Building a binder against a DUF302 domain, one mutation at a time

The most distinctive feature of this site is a tryptophan on a strand of the target, a broad, mostly nonpolar aromatic surface that a binder can cover. The target is a DUF302 domain-containing protein from Bacillaceae, and the binder is a minibinder of 86 residues. Every structure and every outcome here was computed, not measured, so laboratory experiments could disagree.

Target sequence: MTFDYTVSSDKPIETLLTDLEASLKDIQFGVLWPFNVKETLQNKGQDFDQDYYIYEVCNPPLAKKLLDRSNLAGAFLPCKLVIYESGDKRYITLPKPTKQFTMLDDPEIHQLAEEIEVKLIDALHKTV
Starting binder sequence: GEELEEFKRLLRQAAERFPDDIEYFVLALMILVIRYGPPGEEHLKAVGEAVKEFGIDVDELRKTLEEYSKDKKLVEKIVKAAEEAQ

Structure prediction before any mutation:
Amino acid sequence: MTFDYTVSSDKPIETLLTDLEASLKDIQFGVLWPFNVKETLQNKGQDFDQDYYIYEVCNPPLAKKLLDRSNLAGAFLPCKLVIYESGDKRYITLPKPTKQFTMLDDPEIHQLAEEIEVKLIDALHKTV
Amino acid sequence: GEELEEFKRLLRQAAERFPDDIEYFVLALMILVIRYGPPGEEHLKAVGEAVKEFGIDVDELRKTLEEYSKDKKLVEKIVKAAEEAQ
Repeated sequence: MTFDYTVSSDKPIETLLTDLEASLKDIQFGVLWPFNVKETLQNKGQDFDQDYYIYEVCNPPLAKKLLDRSNLAGAFLPCKLVIYESGDKRYITLPKPTKQFTMLDDPEIHQLAEEIEVKLIDALHKTV
Repeated sequence: GEELEEFKRLLRQAAERFPDDIEYFVLALMILVIRYGPPGEEHLKAVGEAVKEFGIDVDELRKTLEEYSKDKKLVEKIVKAAEEAQ
């Protein structure tokens, strides 16, 4: 089992990010914080010219269920999506919730992680 | 310091992005508390200012915080800061 679920797209970056946010909204995931890594590194004087974004995303009812089970679930919230160019394609990578939440020994948390992962994977396929 | 400024920046982004969907703002705030620890006086002031600036309803804020947090003292501190900013 790999750590990540990765999809590729031929869409331009602006279209890909717009479609991603729309697909996430359909499953009640909001983008809390869209980090533009290229801009951030360049503002700090680093030579980095790759389109690279980290989107931190949450579904509030699902996040609440996780936090109701364990305060430690907050260490893995919000879920992250990495969007980057490589060659002439763009990629969206999901670090799998089912891998991250195995660190918490709670079967109910594991079941919630599976539900979150299925929803996010479906949204990624609709986006690309 | 730099931590306080980052807290303010992230808090304001969440308020701006979700002005009509208070559950997202409350969840963002809870995540920031986890990330940066219990809010001090300046962090609470920043919460109140964001609530006022972005027109977040204080009554809905209290109701949603009570649903999302088991820490009643934290909820009262946040609501008090929001009320005082009005």

The tryptophan is Trp33 of the target, with Gly30, Val31, Leu32, Pro34 and Phe35 beside it on the same stretch. Around it lie helix residues such as Glu21, Pro60 and Lys64, and the loop residues Leu77 and Pro78. In the starting model, binder helices 1 and 2 supplied most of the contacts. Leu10, Gln13, Ala28, Ile31 and Leu32 of the binder lay against Trp33, Phe18 covered Gly30, Val31 and Leu32, and Arg17 and Arg35 formed salt bridges with the target's Glu21 and Glu56. Each variant below was compared with the template, meaning the best design up to that point.

The Leu10Ile variant was predicted to bind the target far worse, so the template stayed as it was. Leu10, on helix 1, touched Trp33 with its side chain and hydrogen-bonded to it through its backbone. With isoleucine, the model found no bound arrangement it could trust. Both residues are nonpolar and equal in size, so the contacts don't explain so large a loss; the difference in side-chain shape may matter.

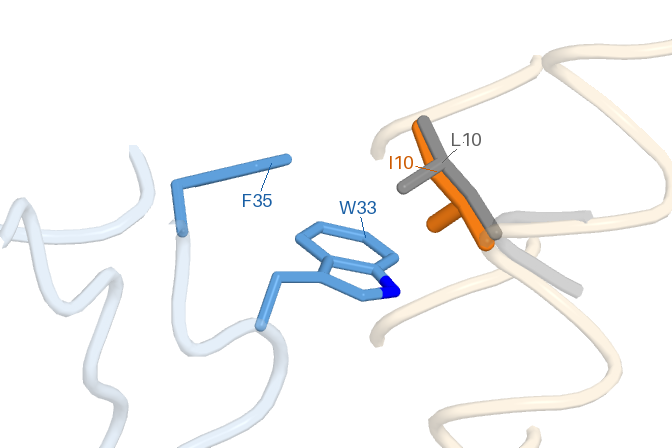
Leu10Ile laid onto the earlier design's pose, near target Trp33 and Phe35, with the old side chain gray, the new one orange and the target's residues blue. The close-ups each come from a single predicted structure, whose polar contacts are dashed; the description keeps to bonds found in a majority of the models.

The Glu67Lys variant bound the target worse, probably, according to the model, and the template was kept. Glu67, on helix 4, had hydrogen-bonded through its backbone to target Lys64. The new lysine rested against Lys64 without that bond, while binder Arg17 gained a contact with Val31. A likely reason for the decline is that two positive charges now sat side by side.

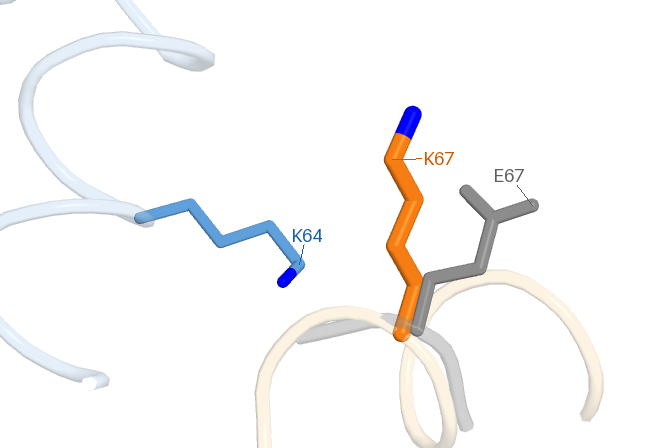
Glu67Lys beside target Lys64.

Modeling suggested that, upon Phe18Arg, the binder lost a great deal of affinity for the target. The template did not change. Phe18 sits in the loop after helix 1, where its ring covered Gly30, Val31 and Leu32. With arginine there, the predicted complex was no longer reliable. The variant gave up an aromatic ring on a largely nonpolar patch, which probably contributed.

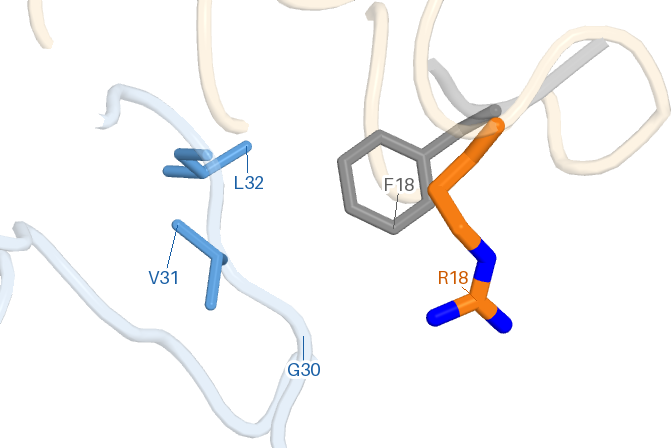
Phe18Arg at target residues Gly30, Val31 and Leu32.

The Arg35His change seemed to do nothing to predicted binding, and the template was retained. Arg35, on helix 2, had paired with target Glu56 in a salt bridge. Histidine lost that pairing, but its side chain hydrogen-bonded to the backbone of Gly74 and Leu77. The new polar contacts may have made up for the lost charge pair.

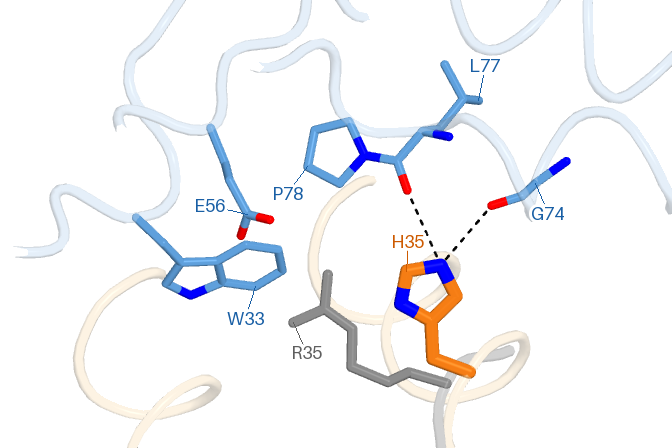
Arg35His near target Trp33, Glu56, Gly74, Leu77 and Pro78.

A change was made to the binder: Glu23Asp. The predicted outcome for binding was a decline, and the template stood. Glu23, on helix 2, lay against target Pro60, and aspartate still did. Elsewhere, however, binder Ala28 lost its contact with Leu32 and Tyr68 lost its contact with Pro60. Aspartate has the same charge but is shorter, so the loss may come from reach rather than charge.

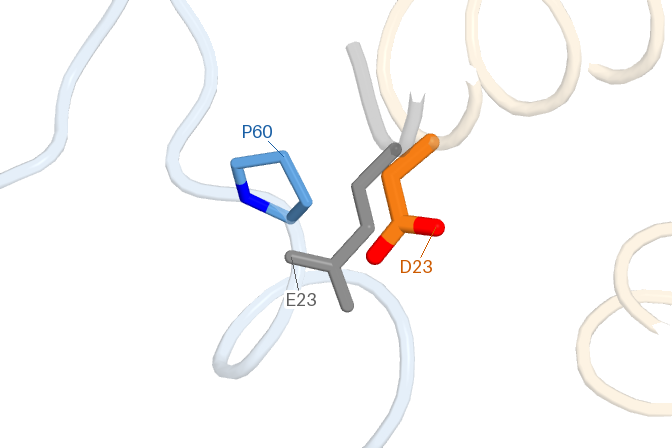
Glu23Asp beside target Pro60.

With Leu27Lys tried, binding to the target dropped sharply, per the model, and the template was unchanged. Leu27, on helix 2, faced Cys58, Pro60 and Ala63, a mostly nonpolar corner of the target. The lysine variant gave no dependable pose. A long, positively charged side chain is probably a poor match for such surroundings.

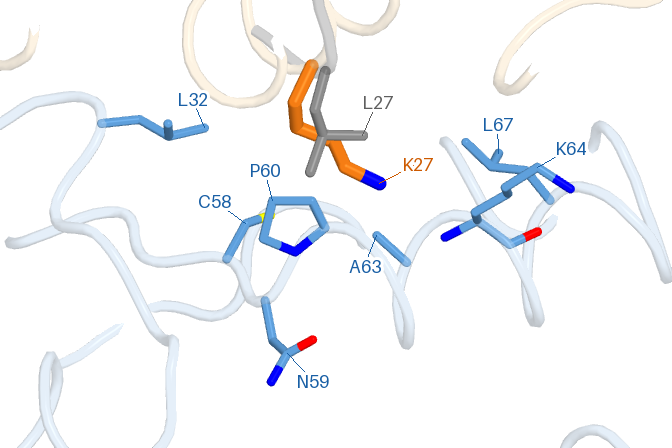
Leu27Lys laid onto the earlier design's pose, near target Leu32, Cys58, Asn59, Pro60, Ala63, Lys64 and Leu67.

The Val26Met variant was predicted to bind the target far worse, and it was not carried forward. Val26 is on helix 2 but had no lasting contact with the target, and neither did the methionine. The contacts therefore give no reason for the large loss.

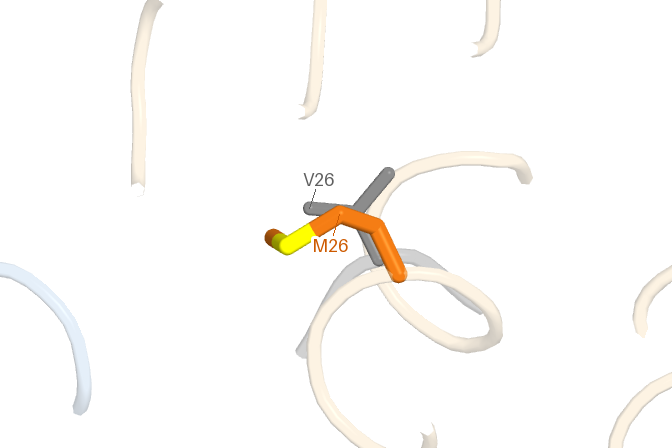
Val26Met, with no target residue close enough to be drawn.

The Leu27Ala variant bound the target better, probably, by the model's estimate, and it became the new template. The smaller alanine kept its contact with Pro60 but gave up those with Cys58 and Ala63, while neighboring Tyr24 gained one with target Gln28. Fewer contacts at position 27 would not by themselves suggest a gain. Perhaps a small nonpolar side chain simply fits this spot more easily; the contacts alone don't settle it.

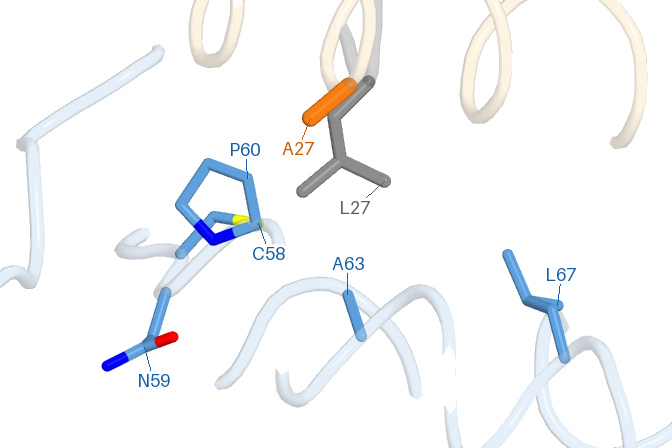
Leu27Ala near target Cys58, Asn59, Pro60, Ala63 and Leu67.

Modeling suggested that, upon Ala14Lys, the binder lost much of its affinity for the target. The template, now carrying Ala27, was kept. Ala14, on helix 1, only grazed Trp33. Once it was lysine, the model could not place the binder with confidence. The likely problem is a bulky charged side chain where a small nonpolar one had been.

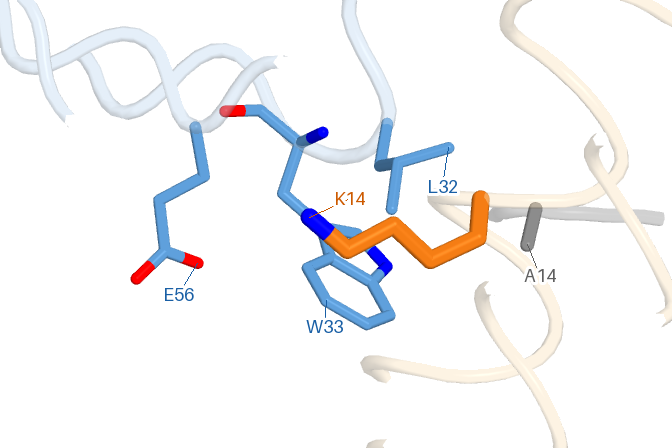
Ala14Lys laid onto the earlier design's pose, near target Leu32, Trp33 and Glu56.

The Phe18Leu change seemed, in the model, to hurt badly, so the template kept its phenylalanine. This is the loop position that covers Gly30, Val31 and Leu32. Leucine is nonpolar too, yet no trustworthy pose emerged. Being nonpolar was evidently not enough here; the missing aromatic ring, which arginine also lacked, is a plausible cause.

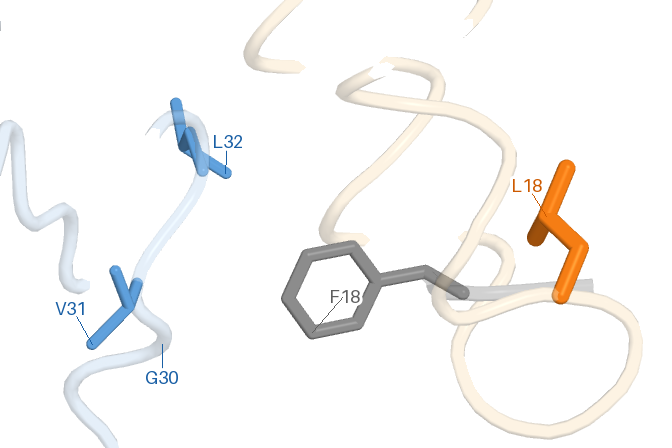
Phe18Leu laid onto the earlier design's pose, at target Gly30, Val31 and Leu32.

A change was made to the binder: Gln13Val. The predicted outcome for binding was an improvement, and the variant became the template, now with both Ala27 and Val13. Gln13, on helix 1, had lain against Trp33, and valine kept that contact. The partner stayed the same while the side chain went from polar to nonpolar, which probably suits the tryptophan's surface better.

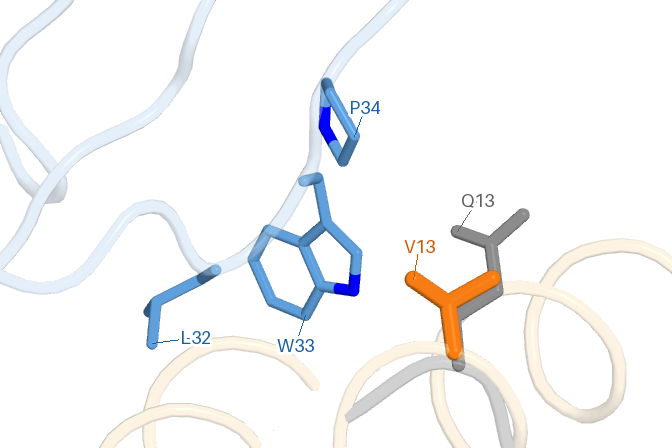
Gln13Val near target Leu32, Trp33 and Pro34.

When Arg9Gly was tried, binding to the target fell steeply, per the model, and the template remained in place. Arg9, on helix 1, had only a marginal contact with target Phe35. Glycine has no side chain to make even that, and the model lost confidence in the complex. So slight a contact doesn't account for so large a drop.

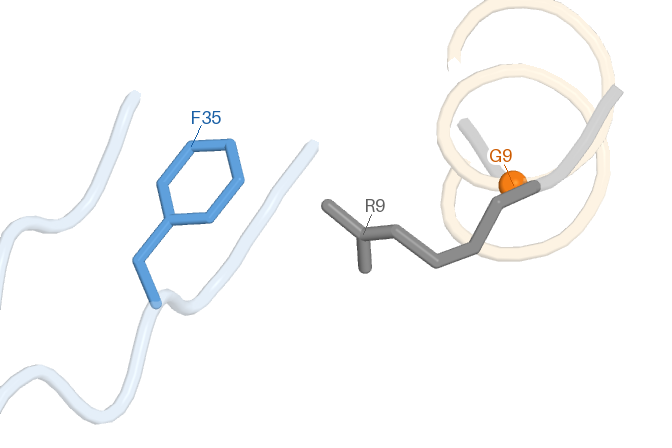
Arg9Gly laid onto the earlier design's pose, near target Phe35.

The Asp21Glu variant was predicted to bind the target about as well as the template, which was left alone. Asp21, in the loop before helix 2, had no steady contact with the target. Glutamate, with the same charge and a longer side chain, formed a salt bridge with target Lys25. That extra pairing brought no clear predicted benefit.

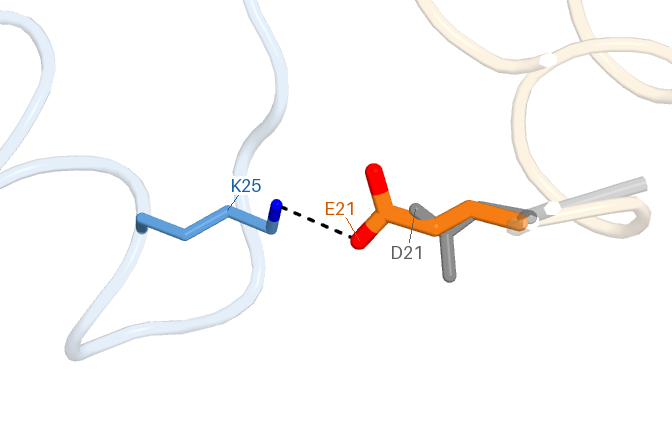
Asp21Glu beside target Lys25.

The Arg17Asp variant bound the target far worse, probably, in the model's view, and the template stayed put. Arg17, near the end of helix 1, formed a salt bridge with Glu21, hydrogen-bonded through its side chain to the backbone of Val31 and lay against Pro34. No firm pose survived the mutation. Aspartate puts a negative charge near the target's own negative Glu21, so repulsion probably replaced attraction.

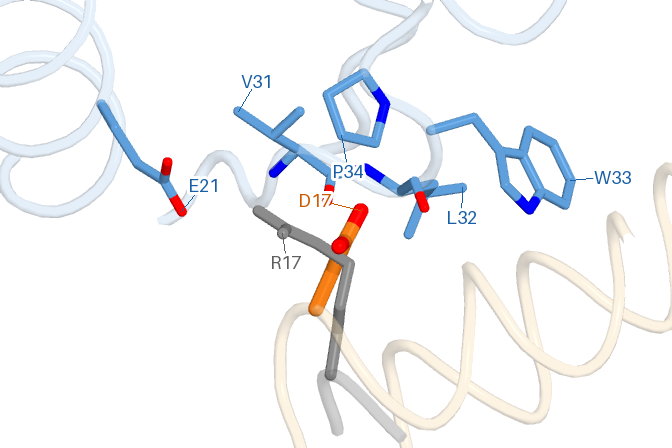
Arg17Asp laid onto the earlier design's pose, near target Glu21, Val31, Leu32, Trp33 and Pro34.

Modeling suggested that, upon Phe18Asn, the binder lost affinity for the target, though less drastically than with arginine or leucine. The template was not replaced. Asparagine's side chain hydrogen-bonded to the backbone of Val31, but the broad contact with Gly30, Val31 and Leu32 was gone. Ala14 gained a contact with Trp33 and Glu67 a backbone hydrogen bond to Lys64, whereas Leu10 lost Phe35 and Arg17 its hydrogen bond to Val31. Loss of the aromatic ring fits all three declines at this position, but not why asparagine fared less badly.

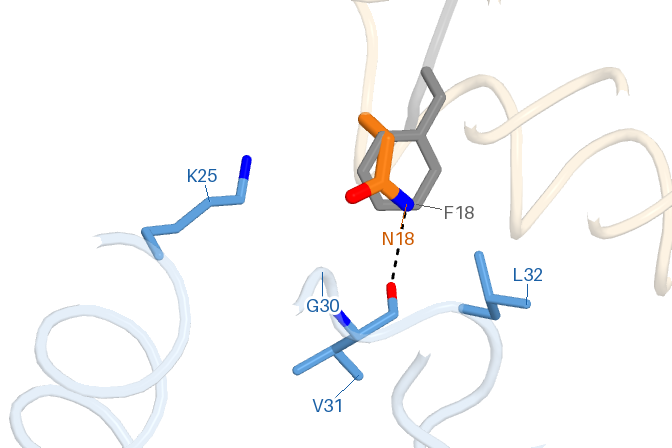
Phe18Asn near target Lys25, Gly30, Val31 and Leu32.

The Ile31Trp change seemed to hurt predicted binding severely, and the template was kept. Ile31, on helix 2, nestled against Trp33, Leu77 and Pro78. With tryptophan in its place, the model gave no convincing bound pose. The new side chain is much larger, and there was probably too little room for it.

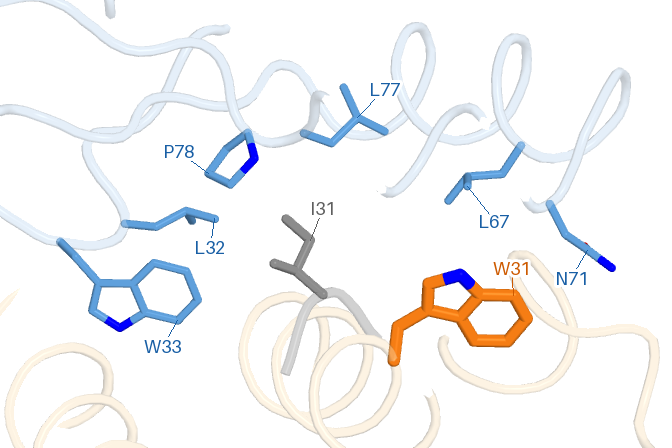
Ile31Trp laid onto the earlier design's pose, near target Leu32, Trp33, Leu67, Asn71, Leu77 and Pro78.

The overall best design was therefore the starting binder with Gln13Val/Leu27Ala, predicted to bind better than the start.

Final binder sequence: GEELEEFKRLLRVAAERFPDDIEYFVAALMILVIRYGPPGEEHLKAVGEAVKEFGIDVDELRKTLEEYSKDKKLVEKIVKAAEEAQ

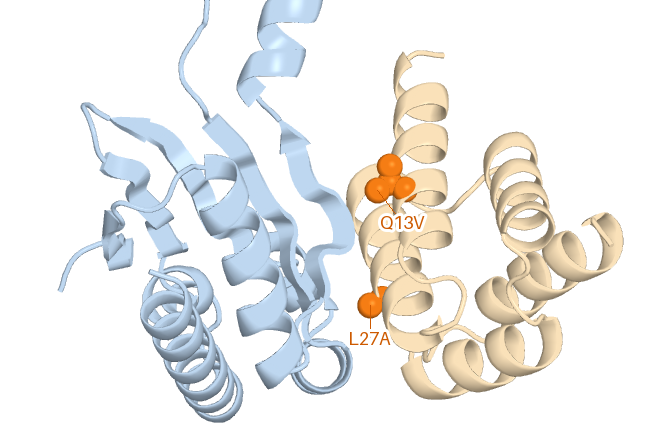
The whole final complex, target pale blue and binder pale orange, with the side chains that differ from the start as orange spheres.

What does this target want from a binder? Around Trp33, the predictions favor a closely fitted nonpolar surface: leucine at position 10, valine at 13, a small alanine at 14 and isoleucine at 31. Lysine at 14 and tryptophan at 31 were both predicted to be costly. The gain from Val13 was seen only with Ala27 already present, so its value alone is untested.

Over Gly30, Val31 and Leu32, phenylalanine at position 18 was preferred to arginine, leucine and asparagine. Near Pro60, alanine at 27 was favored over leucine, and lysine was strongly disfavored; glutamate at 23 did better than aspartate.

Charge matters at the edges. Position 17 calls for a positive side chain facing Glu21, and a negative one is best avoided. A lysine at 67, next to Lys64, is also better avoided. Position 35 accepted arginine or histidine, and position 21 aspartate or glutamate, with little predicted difference.

Tyr24, Ala28, Leu32, Ile34 and Tyr68 also touch the target in the final model, but no mutation tested them, so keeping them is a cautious choice rather than a lesson. The same caution applies to Arg9 and Val26, where changes were predicted to be very harmful for reasons the contacts don't reveal.